The target is a DUF2442 domain-containing protein from Bacteroidota, and the sequence used here may cover just one of its domains.

Target sequence: MFPKITTAIPKPDYKLEIEFDNKIWKEFSVLPYLNYPVFQPLKDTSFFNKIIVKYDTVVWGKEEIIDFDPFTLWTESTEISKKSATT

The site spans helices and loops, combining a hydrophobic patch with several acidic side chains. The binder is a nanobody, numbered sequentially along its chain rather than by an antibody scheme.

Starting nanobody: QVQLVESGGGVVQPGRSLRLSCAASGFIDGMLRMGWYRQAPGKQRELVASISGPTGITNYADSVKGRFTISRDNSKNTMYLQMNSLKPEDTAVYYCATHGYSRRTWRREVHWGQGTQVTVSS

Predicted structure:
């Protein structure tokens, strides 16, 4: 079992800073996924920035078609340091 | 429509090796992560190994690290599990699975193969 996402912040260069419910922050790169047709709309930065946390993952688009497998977000991201207080 | 076909299971003695194959056909939009799971009698299904399509990053259960290796042939939509130094506790039905994306259901989907039996006993 792995921690669930609570927060996702879009960052420059197709990066996401993701907070998990264990209060760990990790950075996930969307860049390798942009080569797949389903993810190509994310190349538009305006669209990329309209990220929503839903269904234990991140979702984009009015029809919520574009998302990631939560296990992928946890395992393929790298832990980072954030100054946010643990609450 | 995704179809997964496992092969390579069998009965072997402890310490021997087996190689499992999982051939995928009929494809959902992006085969994003593939993995091997196993289920022993009376136990819950557990992840053995996974590999990411876009990044190639692998993940292994602690019980198989150093003994099992997952790999992928990108040109054939085929995934392999090399299982070395097999132990009786590796006895299980092994399932290939893909974790992908479905536009039809607005949900993440997991597609499973039918399973292949691996039995390790003397």
């Amino acid at each position: 079992m792995f921690p669930k996402i609570t927060t996702a912040i879009p960052k420059p260069d197709y990066k996401l800073e993701i907070e998990f419910d264990n209060k760990i922050w990790k950075e996930f790169s969307v860049l390798p996924y942009l080569n797949y047709p389903v993810f190509q709309p994310l190349k538009d930065t305006s669209f990329f920035n309209k990220i929503i946390v839903k269904y234990d993952t991140v979702v984009w688009g009015k029809e919520e078609i574009i998302d990631f497998d939560p296990f992928t977000l946890w395992t393929e991201s790298t832990e980072i340091s954030k100054k946010s207080a643990t609450t | 429509q995704v179809q997964l076909v496992e092969s390579g299971g069998g009965v072997v003695q402890p310490g021997r090796s087996l190689r499992l194959s999982c051939a995928a056909s009929g494809f959902i939009d992006g085969m994003l992560r593939m993995g091997w799971y196993r289920q022993a009698p009376g136990k819950q299904r557990e992840l053995v190994a996974s590999i990411s399509g876009p990044t190639g990053i692998t993940n292994y259960a602690d019980s198989v690290k150093g003994r099992f290796t997952i790999s992928r042939d990108n040109s054939k939509n085929t995934m392999y599990l090399q299982m070395n130094s097999l132990k009786p506790e590796d006895t299980a039905v092994y399932y290939c699975a893909t974790h992908g994306y479905s536009r039809r259901t607005w949900r993440r989907e997991v597609h499973w193969g039918q399973g292949t039996q691996v039995t390790v006993s003397s």

At the start, binder P54 rests against target P32, Y33 and Y36, binder L32 against target F39, and binder Y101 against target V38 and I65. Binder R33 and R108 form salt bridges with target D69 and D67, respectively, while binder S52 and T55 hydrogen-bond to target E76. All structures and binding outcomes here are computational estimates, and none has been measured.

Trial 1 makes the substitutions P54I and Y101D, and predicted affinity is far lower than for the starting design. Both remove a ring from the hydrophobic patch, and aspartate brings a charge to the position beside target V38 and I65. Either could be costly, but the variant cannot be placed reliably, so its contacts are unknown.

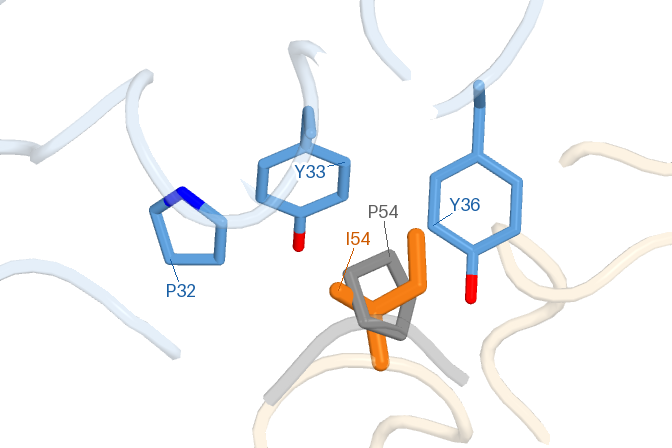
P54I is shown beside target P32, Y33 and Y36, with the old side chain gray, the new one orange and the target's residues blue. Here and below, any dashes link polar atoms that lie close in one sampled model; a bond that most other predictions lack is treated as absent in the text.

Trial 2 pairs Y101W with R108Y in CDR3 and underperforms greatly in silico. Tryptophan is bulkier than the tyrosine that hydrogen-bonds to the backbone of target I65, and tyrosine lacks the charge that pairs binder R108 with target D67. No dependable complex emerges, and the two effects cannot be separated.

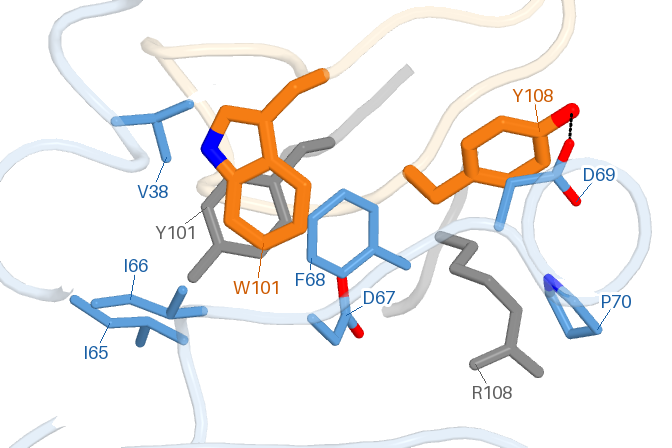
Y101W and R108Y are shown with target V38 and I65 through P70.

Trial 3 combines P54F with R108Y, which is computed to be strongly unfavorable. The charge facing target D67 is again removed, and a large aromatic group replaces the compact proline against target P32, Y33 and Y36. Losing proline may also loosen CDR2, though the modelled arrangement is too uncertain to tell.

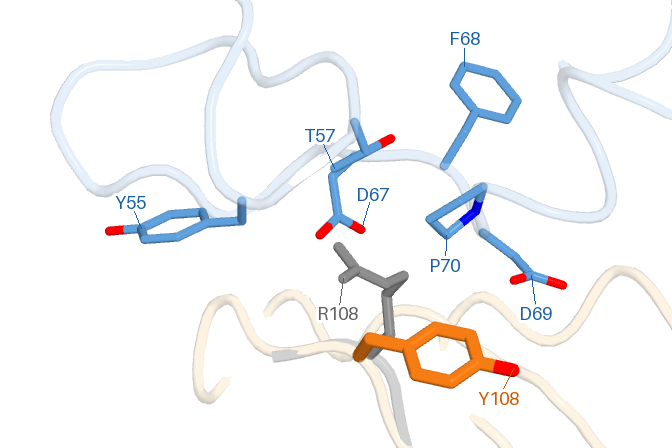
R108Y is shown near target D67, F68 and D69, with the variant laid onto the earlier design's pose.

Trial 4 introduces L32I and S52Y, and predicted affinity is much lower. Isoleucine changes the branching of the side chain touching target F39, while tyrosine may be too long to reproduce serine's hydrogen bond to target E76. With no trustworthy placement of the variant, the cause stays open.

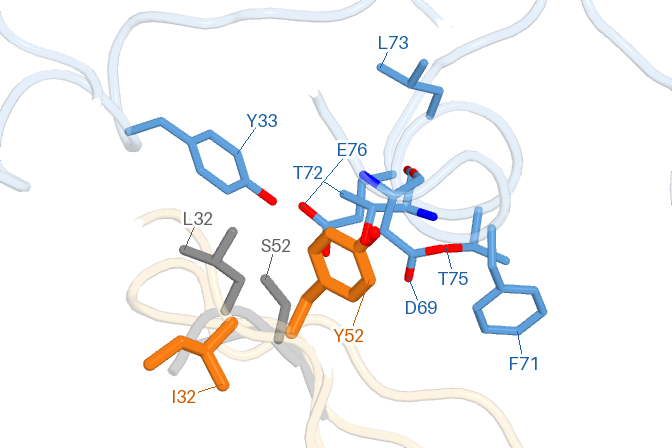
S52Y and L32I, overlaid on the earlier design's pose, are shown with target Y33, D69, F71, T72 and E76.

Trial 5 makes G30F in CDR1, which outperforms the starting design in silico and is carried forward. The glycine only grazes target Y36, and the phenylalanine finds no consistent partner on the target, so direct contacts do not explain the gain.

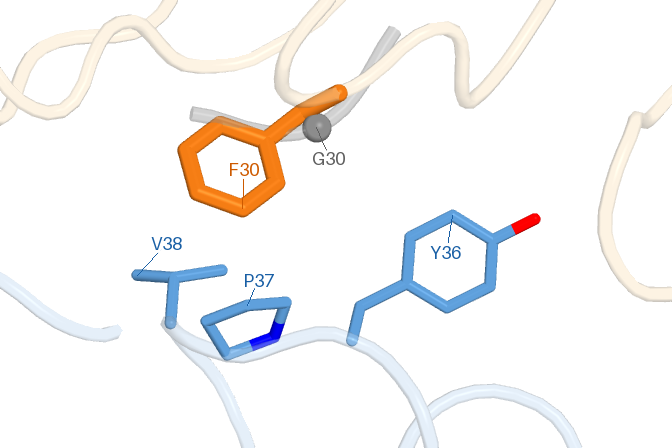
G30F is shown near target Y36, P37 and V38.

Trial 6 adds R33I and R103G to the best design so far, a combination expected to hurt severely. Binder R33 pairs with target D69 and lies against target F71, whereas binder R103 has no lasting contact. The variant has no reliable binding geometry, but removal of the salt bridge is the likelier cause.

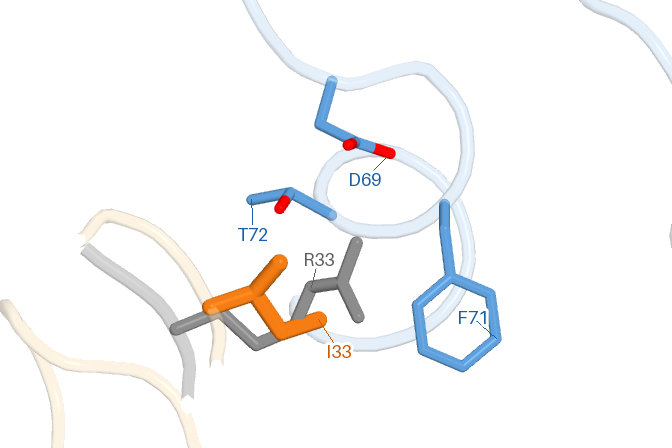
R33I is shown with target D69, F71 and T72.

Trial 7 combines G53V with R103G, and predicted affinity is higher, so both substitutions are kept. Binder V53 only brushes target Y36, as the glycine does, and binder position 103 makes no steady contact in either form. An effect on loop shape is possible, but neither substitution can be credited alone. Since R103G is tolerated here, R33I is probably the problem in trial 6.

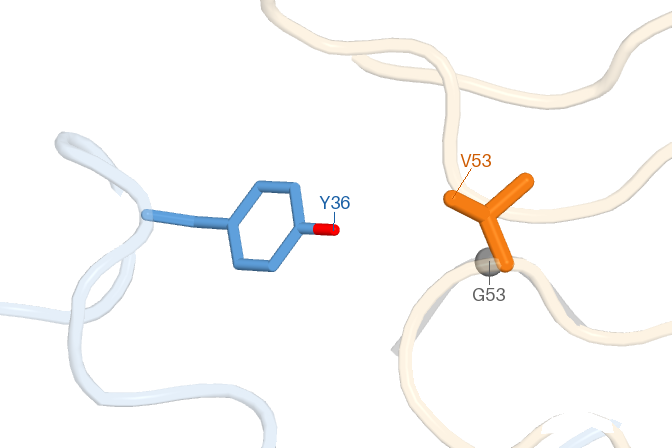
G53V is shown beside target Y36.

Trial 8 makes I57H in CDR2 and underperforms the best design so far in silico. Isoleucine rests against target E76. Histidine keeps that contact, touches target T75 and hydrogen-bonds to its backbone, but binder N59 loses its own contact with that threonine. The new bond may not repay the cost of burying a polar ring and disturbing a neighbor.

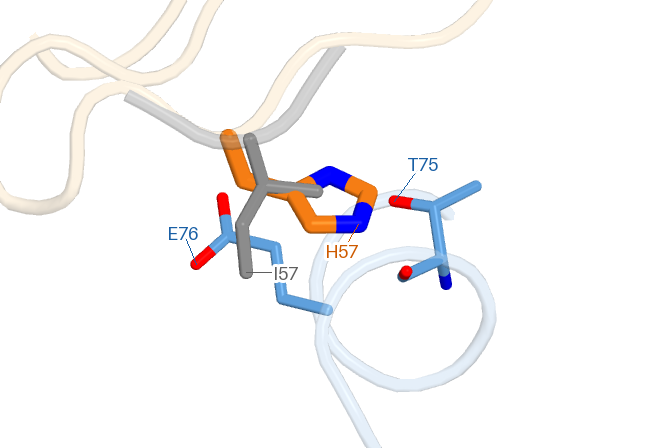
I57H is shown with target T75 and E76.

Trial 9 brings in T55L and W106N, and the pair is computed to be highly unfavorable. Leucine retains threonine's contact with target P32 but cannot hydrogen-bond to target E76. Binder W106 covers target P37, V38 and I65, whereas asparagine reaches only the valine. New contacts, from binder L32 to target Y33 and binder R107 to target I65, apparently cannot offset these losses.

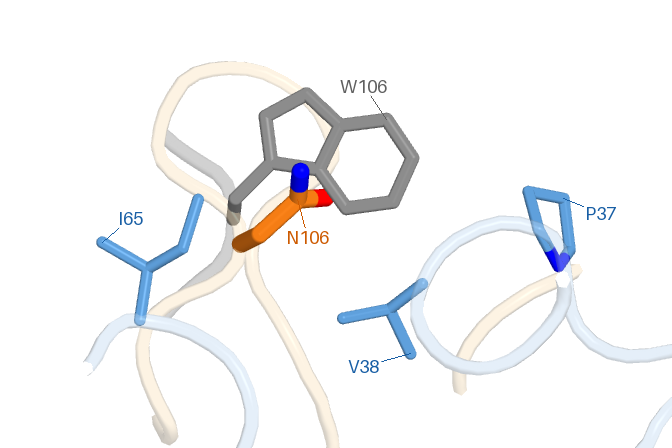
W106N is shown with target P37, V38 and I65.

Trial 10 makes F30G and H99L, which together are expected to help, and both are carried forward. Binder F30, by now touching target P37, returns to a glycine that skims target Y36. Binder L99 settles against target D69, which the histidine hardly reaches.

The surrounding interface shifts too. The backbone of binder M31 gains a hydrogen bond to target Y36, binder L32 moves from target F39 to Y33, and binder R108 gains a hydrogen bond to the backbone of target D67 as binder Y101 loses its bonds to that residue. Either substitution could drive this rearrangement, so the value of binder F30 may depend on its context.

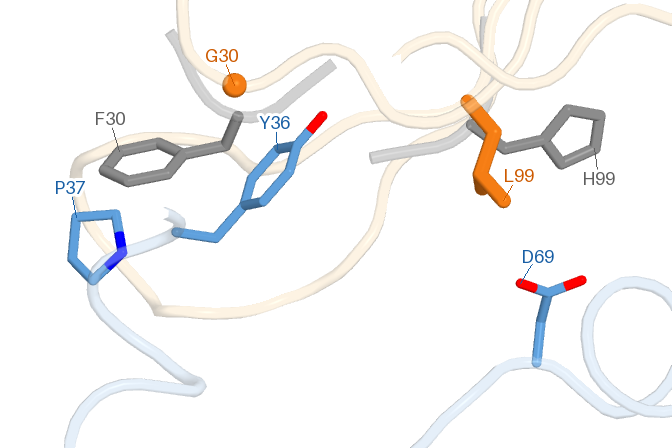
F30G and H99L are shown with target Y36, P37 and D69.

Trial 11 makes L32D, and predicted affinity is lower. Leucine nestles against target Y33 and Y36, while aspartate makes only glancing contact with target Y33 and T72. Binder Y101 also loses its packing against target F39, as does binder R108 against target D69. A carboxylate probably suits neither the aromatic surface nor the acidic surroundings.

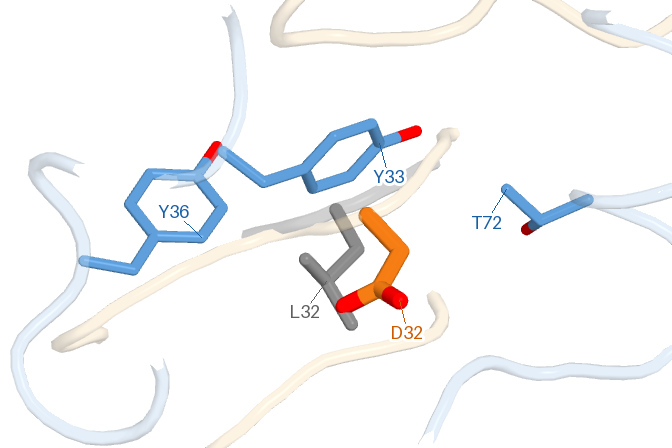
L32D is shown with target Y33, Y36 and T72.

Trial 12 pairs S52T with Y101W and underperforms by a wide margin in silico. Threonine keeps the hydrogen bond to target E76, and tryptophan keeps the contacts that tyrosine now makes with target Y36, V38 and F39. Only the contact between binder L32 and target Y36 disappears, which hardly explains so large a drop. Both replacements are bigger, so crowding is possible.

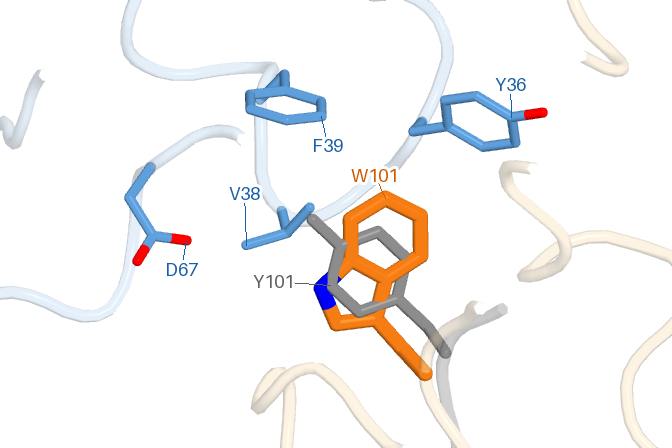
Y101W is shown with target Y36, V38, F39 and D67.

Trial 13 introduces Y101F and G103R, and predicted affinity is about unchanged, so neither is kept. Phenylalanine meets target Y36, V38 and F39 just as tyrosine does, suggesting that the ring matters more than the hydroxyl. Binder position 103 still has no regular partner, and binder W106 loses touch with target I65.

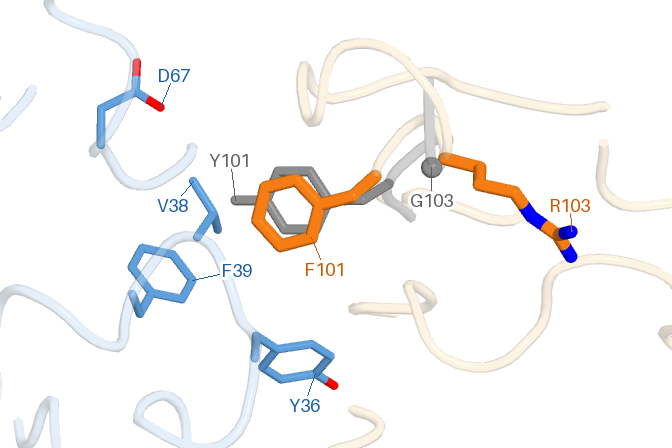
Y101F and G103R are shown with target Y36, V38, F39 and D67.

Trial 14 makes R33Y and R108N, and predicted affinity is far lower. In the best design so far, these arginines form the salt bridges to target D69 and D67 and hydrogen-bond to target T72 and the D67 backbone. Neutral replacements cannot supply that charge pairing, which may be why no convincing complex is predicted.

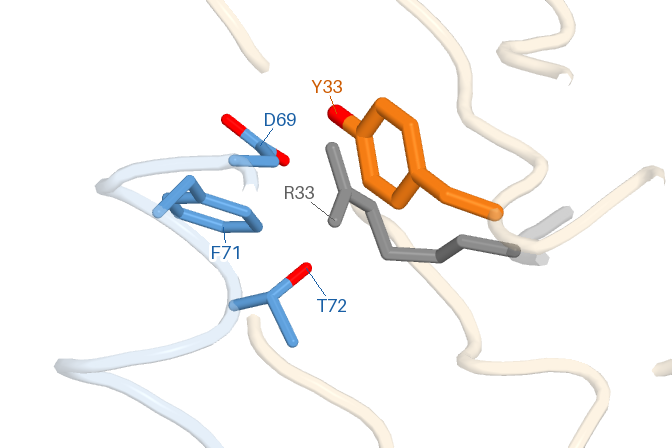
R33Y is shown with target D69, F71 and T72.

Trial 15 combines R33I with L99F, which is computed to be very unfavorable. Isoleucine gives up arginine's salt bridge and hydrogen bond, scarcely reaching target D69 and T72, and phenylalanine loses leucine's contact with target D69. The hydrogen bonds from binder M31 to target Y36 and binder R108 to the target D67 backbone also vanish. Extra packing by binder L32 and T55 seems a poor exchange for this polar network.

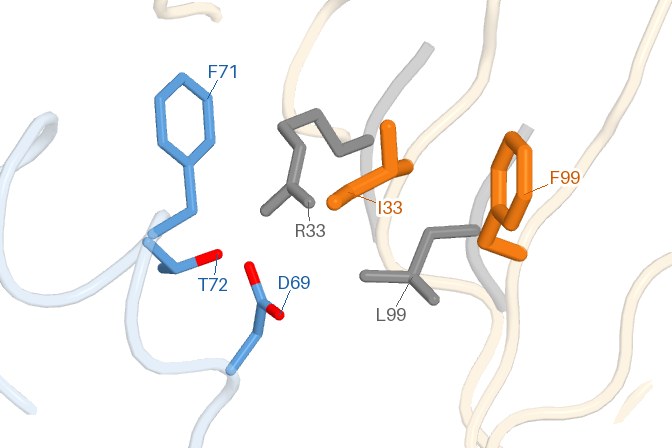
R33I and L99F are shown with target D69, F71 and T72.

Trial 16 introduces N59S and R108L, a pair expected to hurt greatly. Serine keeps asparagine's contact with target F71 but falls short of target T75. Leucine only grazes target D67, losing the salt bridge, the backbone hydrogen bond and the contact with target D69. The missing arginine is the likelier cause, although its effect is not isolated.

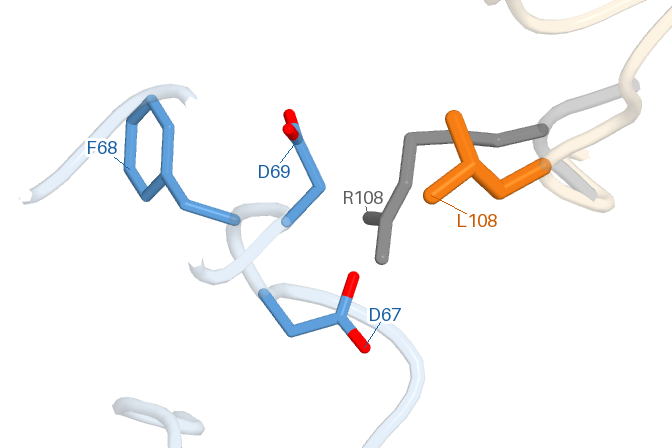
R108L is shown with target D67, F68 and D69.

Trial 17 pairs R33Y with S50V and underperforms heavily in silico. Tyrosine stays against target F71, and valine meets that ring more fully than serine does. However, the salt bridge to target D69 and the hydrogen bond to target T72 are gone. Binder Y101 also leaves target F39, and binder R108 loses its bond to the target D67 backbone. Added hydrophobic contact again appears unable to replace charge pairing.

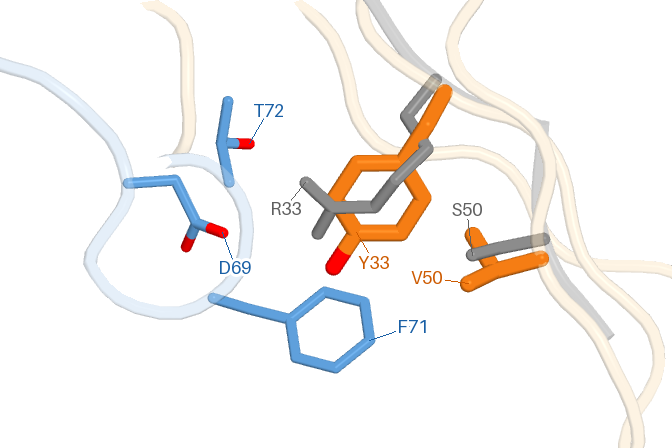
R33Y and S50V are shown with target D69, F71 and T72.

The best design overall comes from trial 10. It differs from the start by G53V, H99L and R103G, with binder position 30 back at glycine. It far outperforms the start in silico, and its interface is predicted with confidence.

Final nanobody: QVQLVESGGGVVQPGRSLRLSCAASGFIDGMLRMGWYRQAPGKQRELVASISVPTGITNYADSVKGRFTISRDNSKNTMYLQMNSLKPEDTAVYYCATLGYSGRTWRREVHWGQGTQVTVSS

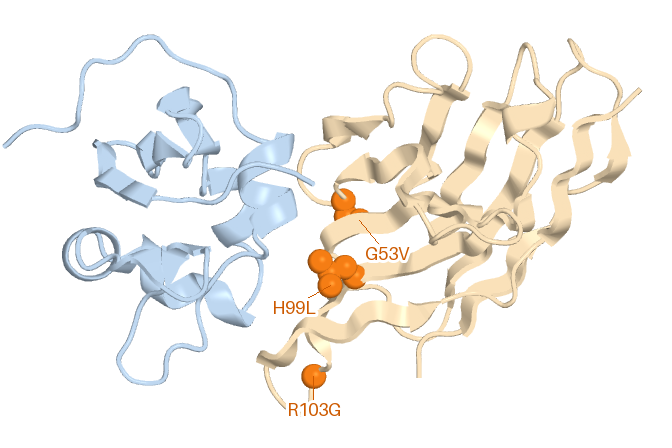
The final complex is shown with the target pale blue, the binder pale orange and the side chains that differ from the start as orange spheres.

For this target, the predictions favor arginines at binder positions 33 and 108, facing target D69 and D67. Every variant lacking either fares far worse, though always alongside another substitution. They also favor small hydroxyl side chains at binder positions 52 and 55 for target E76, with binder I57 beside that glutamate, binder L47 and N59 against target F71, and binder L99 against target D69.

Across the hydrophobic patch, the preferred binder residues are leucine at 32, proline at 54, tyrosine or phenylalanine at 101 and tryptophan at 106. Binder V53 and G103 are favored as a pair, despite making little contact. The predictions argue against aspartate at binder position 32 and histidine at 57. Less certainly, because those substitutions come in pairs, they also discourage extra bulk at binder positions 52, 54 and 101, and trading a salt bridge or hydrogen bond for more nonpolar contact.